How does a binder grip a surface where greasy side chains, charged groups and exposed backbone lie side by side? Burying the first is favorable, but polar groups that give up water need new hydrogen-bond partners. That is the problem posed by our target, a helix-turn-helix protein from Sphingomonadaceae.

Here is the target: MALKDLKGSVFSVSEDLIEDIVRSYVRYDSDEKSIVMTPEAASLSNKVKVLVYLTANEGWPYVIDDYTVQPLAPKDMEAPLGMKGGSLRPTLRALEADNFIRKMGSGYRVIAANLAKVKSHLGSGK

And our starting nanobody: QVQLVESGGGLVQPGGSLRLSCVDSRSISSLDTKNWYRQAPGKERELVAALGWDGGTYYADSVKGRFTISRDNAKNTVYLQMRDLKPEDTAVYYCNLMLFSLKGRDPWGQGTQVTVSS

The two are predicted to dock like this:
């Protein structure tokens, strides 16, 4: 084993992991290039709702060929999530403090290395 | 049912210190974020400090270096240690949990008044 084998890959998040987290809560609209939250998502806590949406954003390359994932700015997340900035921005701060998301310029993306832990904790209540 | 019970508010002179406490009636909340908010008269409620499940923290710029959020898991208690208090810190302070949950609404404490006045 060379040291380069110990370097983690974060080029993309596994499709299976993304699906396991978001399957019940989002649908992709490839025509509008938008992520639509399902009625089931309405019961999620704000923290989980935001995390699910950002996780779904990582899934675009599996839906649209040659799609490059873009970080999502808070103002562009308000309407799809049904959250106003007064709720959304503190939620983003909490997810940063948990080390589940990272700010990149004016937008946010999930930290792929930690999504398996997210899935495990969401699944512990099944 | 979650109950958050706050204490430690009061009247203090500028430059003084207070420690706020928030007792969480639940024994464990592994991925919930523990937060302190404040609301001054005529202003919107603002997040002051957050403590993540893995020990990461957030502080509003106005309190960095003066306020410290911490927890005592044995007592199910979250603290906000406030030092070098200023008149601008006068507000009602609220304890809050941001739940990591497939359902539920984030619980809030009733608030404790902090007044910084000479």
């Amino acid at each position: 084993m060379a040291l380069k084998d110990l370097k983690g890959s974060v080029f993309s998040v596994s499709e299976d992991l993304i699906e396991d987290i978001v399957r019940s809560y989002v649908r992709y609209d490839s025509d509008e290039k938008s992520i639509v939250m399902t009625p089931e998502a309405a019961s999620l806590s704000n923290k989980v709702k935001v995390l699910v949406y950002l996780t779904a954003n990582e899934g675009w390359p599996y839906v649209i060929d040659d799609y490059t994932v873009q970080p999502l700015a808070p103002k562009d997340m308000e309407a799809p999530l049904g959250m106003k900035g007064g709720s959304l921005r503190p939620t983003l701060r909490a997810l940063e403090a948990d080390n589940f998301i990272r700010k990149m310029g004016s937008g946010y993306r999930v930290i792929a290395a930690n999504l398996a832990k997210v899935k495990s904790h969401l699944g512990s209540g099944k | 049912q979650v109950q958050l019970v706050e204490s430690g508010g009061g009247l203090v002179q500028p430059g003084g210190s207070l420690r706020l406490s928030c007792v969480d009636s639940r024994s464990i909340s592994s991925l919930d974020t523990k937060n302190w908010y404040r609301q001054a008269p005529g202003k919107e409620r603002e997040l002051v400090a957050a403590l993540g499940w893995d020990g990461g923290t957030y502080y509003a710029d106005s309190v960095k270096g003066r306020f410290t959020i911490s927890r005592d898991n044995a007592k199910n208690t979250v603290y906000l240690q406030m030092r070098d208090l200023k008149p601008e810190d006068t507000a009602v302070y609220y304890c809050n949990l941001m739940l990591f949950s497939l359902k539920g609404r984030d619980p809030w404490g009733q608030g404790t008044q902090v007044t910084v006045s000479s």

None of these binders has been made or tested; every structure and binding effect is a prediction. Numbering runs sequentially along each chain, without an antibody scheme.

At the start, the binder's CDR3 loop runs along target S43 to S45 and reaches toward V48 and L122. CDR1 meets target K47, CDR2 meets D98, and framework residue L47 rests against target P90 and R93. Each mutant is built on the best design so far, which we call the parent.

## Mutant 1: F100V/L102F

Our model estimates that F100V/L102F sharply diminishes binding. In the parent's CDR3, F100 nestles among target residues including V48, L51 and H121, while L102 lies against target L44 and L122. The mutant cannot be placed reliably. Shrinking one hydrophobic side chain while enlarging the other may spoil the fit. We keep the parent.

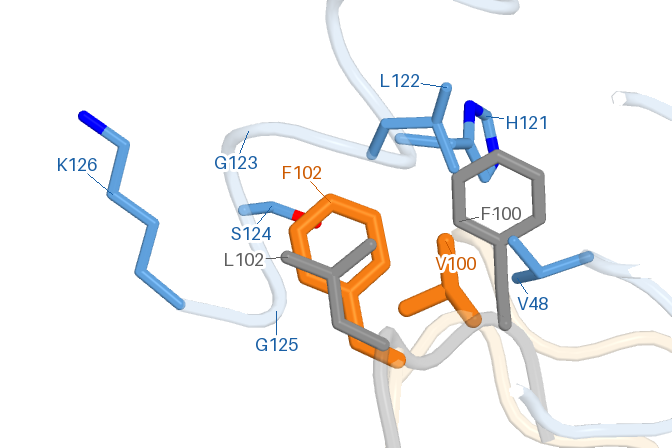
F100V/L102F near target V48, H121 and L122, with old side chains gray, new ones orange and target residues blue. Throughout, dashed lines are the polar contacts of just the one model drawn; the description keeps to bonds found in a majority of the models.

## Mutant 2: D32N/L102F

Compared with the parent, the binder carrying D32N/L102F shows a large loss of predicted affinity. D32, in CDR1, only grazes target K47, and the mutant has no dependable pose. Two discarded mutants now share L102F, which makes it a suspect, though neither isolates it.

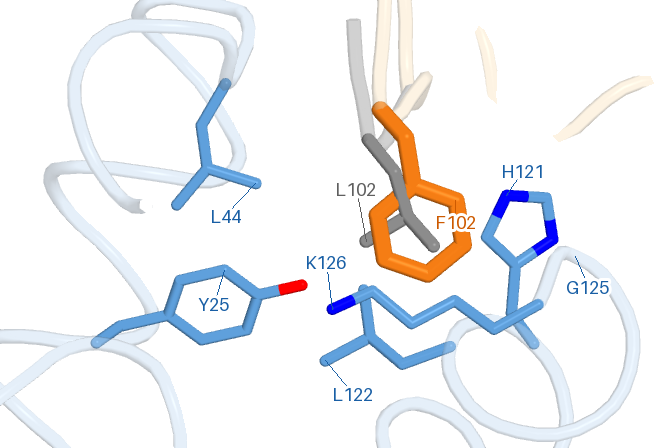
L102F beside target Y25, L44 and L122.

## Mutant 3: Y58W/L99Y

Introduced into this binder, Y58W/L99Y has essentially no effect on predicted binding. In CDR2, either aromatic ring at 58 lies against target R93. In CDR3, residue 99 hydrogen-bonds to target S45 through its backbone, which tyrosine supplies just as leucine does. The parent stays.

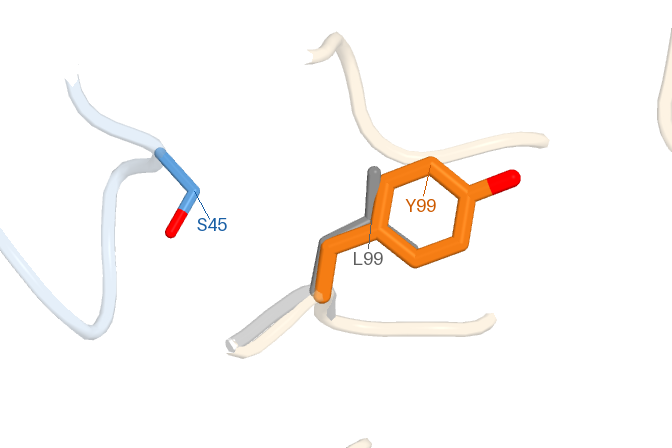
L99Y beside target S45.

## Mutant 4: Y58H/D106S

The computed outcome of Y58H/D106S is a large loss of binding. D106, in CDR3, merely brushes target S45 and N46. Histidine at 58 would offer target R93 a smaller, more polar ring than tyrosine or tryptophan, but without a trustworthy pose that explanation is tentative. We drop both mutations.

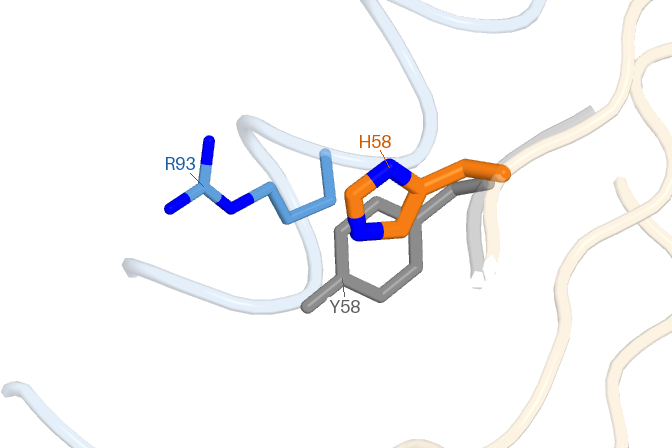
Y58H beside target R93, overlaid on the parent's pose.

## Mutant 5: M98E/K103G

Our model estimates that M98E/K103G, both in CDR3, greatly weakens binding. M98 covers target P90 and T91, whereas K103 hardly reaches target S43. No convincing complex emerges. Glutamate may put a charge where it cannot be solvated, and glycine may loosen the loop. Neither goes forward.

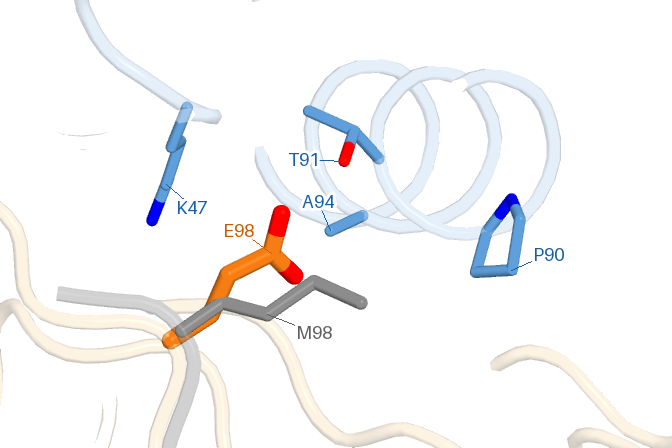
M98E overlaid on the parent's pose, near target K47, P90, T91 and A94.

## Mutant 6: L31I/S101P

Relative to the parent, the L31I/S101P binder shows a steep fall in predicted affinity. L31, in CDR1, touches target H121 and makes a backbone hydrogen bond to K47; binder S101 bonds to target S45 through its backbone. The mutant's placement is uncertain, but proline lacks an amide hydrogen and could disrupt that pairing with S45. The parent stands.

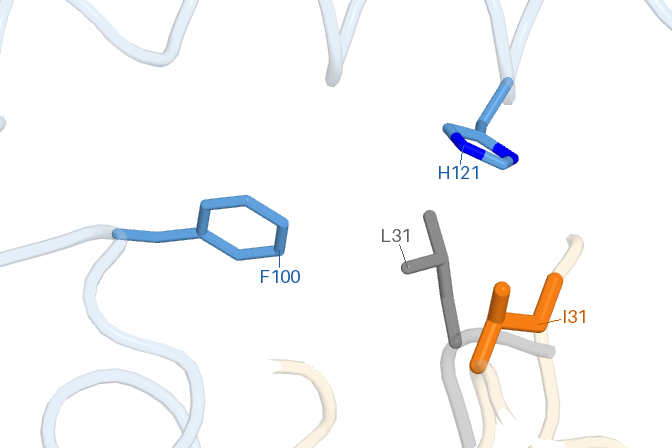
L31I near target F100 and H121, superimposed on the parent's pose.

## Mutant 7: D54N/L99V

In this binder, D54N/L99V is predicted to improve binding. D54, in CDR2, has no lasting contact, but N54 hydrogen-bonds to the backbone of target D98. Asparagine adds a donor and removes a negative charge near an acidic residue, a plausible source of the gain, although the pair is not separated. V99 keeps the backbone bond to target S45. This becomes our parent.

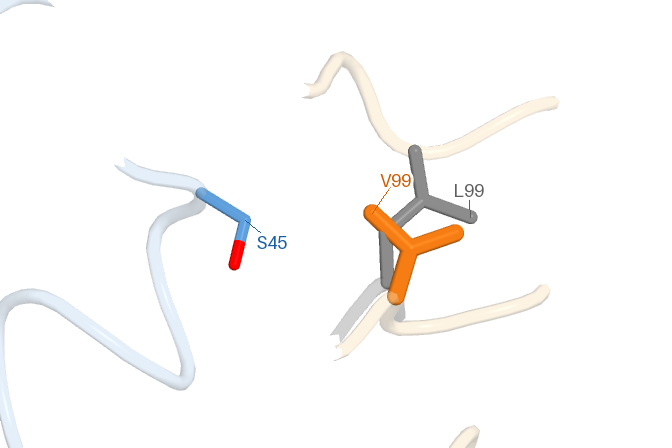
L99V beside target S45.

## Mutant 8: T33R/L102Y

The modelled outcome of T33R/L102Y is a severe loss of binding. T33, in CDR1, hydrogen-bonds to both target K47 and D98 while touching A94. Arginine is probably too long for that job, and tyrosine again puts a ring where L102 meets target L44 and L122. With no reliable pose, we cannot divide the blame, and we keep neither.

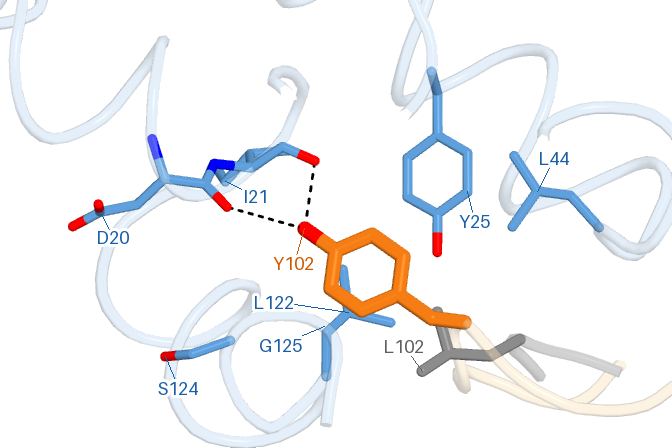
L102Y among target I21, Y25, L44 and L122.

## Mutant 9: Y58H/S101G

Our model estimates that Y58H/S101G strongly reduces binding. Again the ring facing target R93 shrinks, and again the pose is unresolved. Glycine could still make the backbone bonds to target S45, but its flexibility may make them costlier to form. The parent is unchanged.

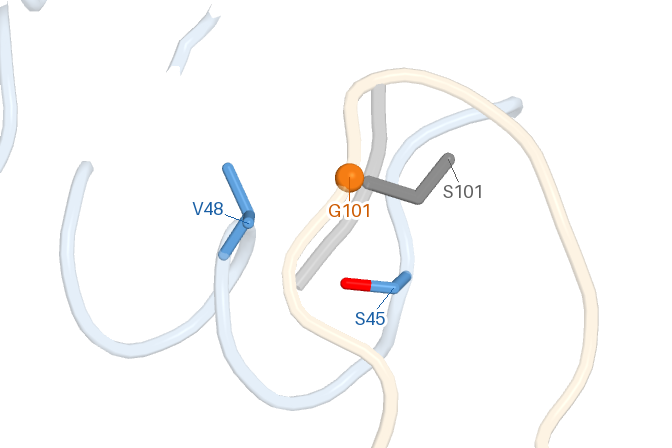
S101G near target S45 and V48.

## Mutant 10: T33R/N54Y

Against the parent, the binder carrying T33R/N54Y shows much lower predicted affinity. Both original residues hydrogen-bond to target D98, and both replacements are far bulkier. Crowding is a reasonable guess, though we have no credible structure to confirm it. We set this mutant aside.

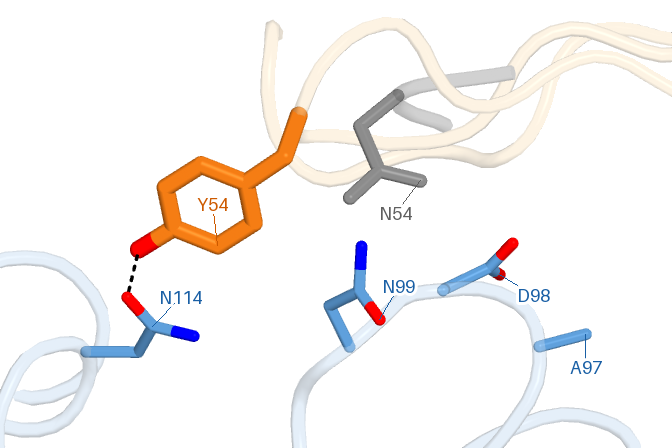
N54Y near target A97, D98 and N99.

## Mutant 11: L31I/G52S

Introduced into the parent, L31I/G52S is expected to impair binding. I31 retains leucine's contacts with target K47, F100 and H121, and S52 in CDR2, like glycine, only skims target A97 and D98. The changes appear elsewhere: binder T33 loses its bond to target D98, and framework Y37 and L47 leave target P90 and R93, although binder M98 gains target K47. That suggests a small shift of the whole binder. We keep the parent.

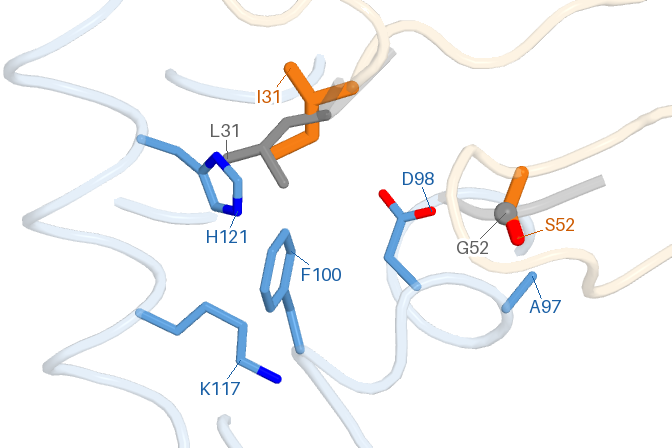
L31I/G52S with target A97, D98, F100 and H121.

## Mutant 12: I28T/F100L

The predicted outcome of I28T/F100L is a gain in binding. Binder L100 gives up the ring's contacts with target L51, F100 and L122, but keeps K47, V48, V118 and H121 and adds a backbone hydrogen bond to H121. Binder M98 and L102 also pick up target K47 and Y25, respectively, so leucine may let CDR3 settle better. Residue 28, in CDR1, goes from no stable contact to grazing target K126, and may contribute. Both mutations carry forward.

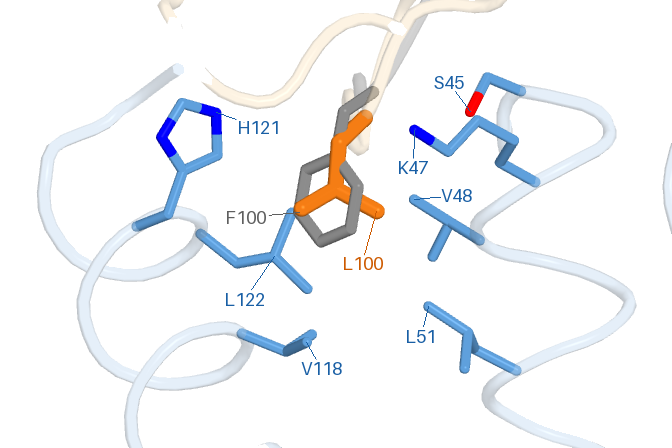
F100L among target K47, V48, L51, V118 and H121.

## Mutant 13: L100Q/L102Y

Our model estimates that L100Q/L102Y diminishes binding. Both side chains find new hydrogen bonds, Q100 to target K47 and Y102 to the backbone of target I21. But residue 100 loses target V48, V118 and its bond to H121, and binder V99 and S101 lose their backbone bonds to target S45. The new bonds apparently cannot pay for unseating the loop, so the parent stays.

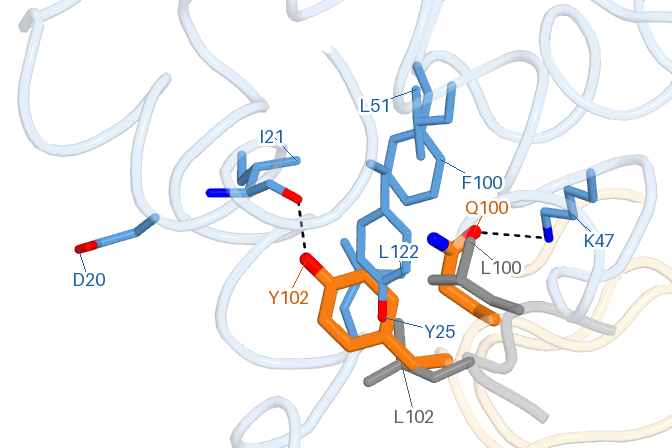
L100Q/L102Y with target I21, Y25, K47 and L122.

## Mutant 14: S29D/A50L

Compared with the parent, the S29D/A50L binder shows a gain in predicted affinity. In CDR2, A50 scarcely touches target A97, whereas leucine reaches R93 and A94 on the target helix. In CDR1, D29 gives up serine's hydrogen bond to target H121, and binder L47 and M98 lose target R93 and T91, respectively. The new hydrophobic packing may outweigh those losses. We adopt both mutations.

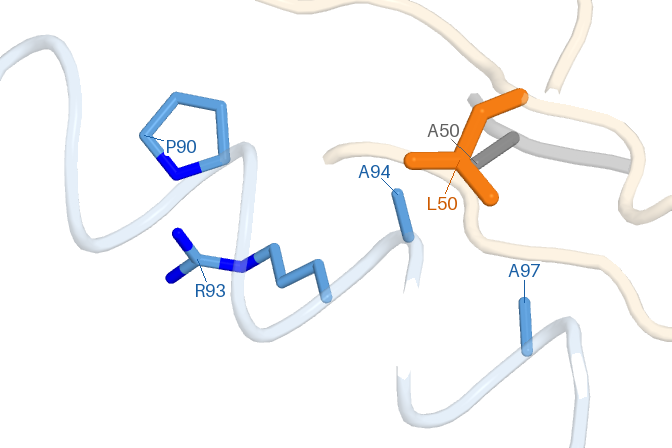
A50L facing target P90, R93, A94 and A97.

## Mutant 15: L50A/N54T

Introduced into this binder, L50A/N54T impairs predicted binding. Alanine surrenders the packing against target R93 and A94, although binder L47 and M98 regain their earlier contacts. T54 bonds to the backbone of target A97 instead of D98. This fits a useful role for L50, but the change at 54 prevents a clean test. The parent remains.

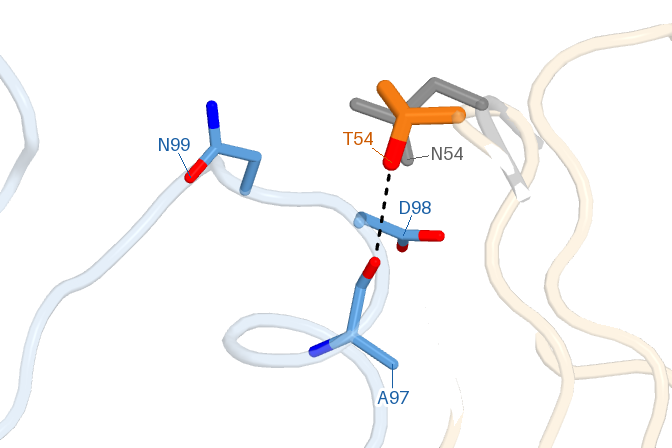
N54T beside target A97, D98 and N99.

## What this target asks of a binder

The best design overall is mutant 14, which carries I28T/S29D/A50L/D54N/L99V/F100L. It is predicted to bind far better than the start, with a confidently modelled interface.

Its sequence is: QVQLVESGGGLVQPGGSLRLSCVDSRSTDSLDTKNWYRQAPGKERELVALLGWNGGTYYADSVKGRFTISRDNAKNTVYLQMRDLKPEDTAVYYCNLMVLSLKGRDPWGQGTQVTVSS

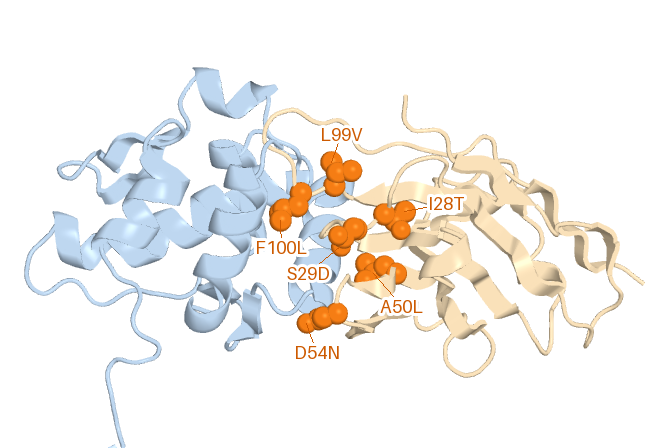
The final complex, with the target pale blue, the binder pale orange and side chains that differ from the start as orange spheres.

So what do the predictions favor? Every mutation came in a pair, so these are inferences. First, they favor a CDR3 whose backbone bonds to the target loop, with binder 99 and 101 meeting target S45, and 102 and 104 meeting S43. The side chain at 99 can vary. Leucines at binder 100 and 102 suit the hydrophobic patch around target L44, V48 and L122, while binder M98 covers target K47, P90 and A94.

Second, they favor compact polar residues around target D98, namely binder T33 and N54. Binder W53, never varied, also bonds there and lies against target F100 and K117, while binder L31 holds target K47 and H121. Third, they favor covering target R93 with leucine at binder 50 and a large aromatic ring at 58.

The predictions argue against rings at binder 102, glutamine at 100, glutamate at 98, proline or glycine at 101, arginine at 33 and histidine at 58. And they warn against gaining a side-chain hydrogen bond at the cost of the backbone pairing with target S45.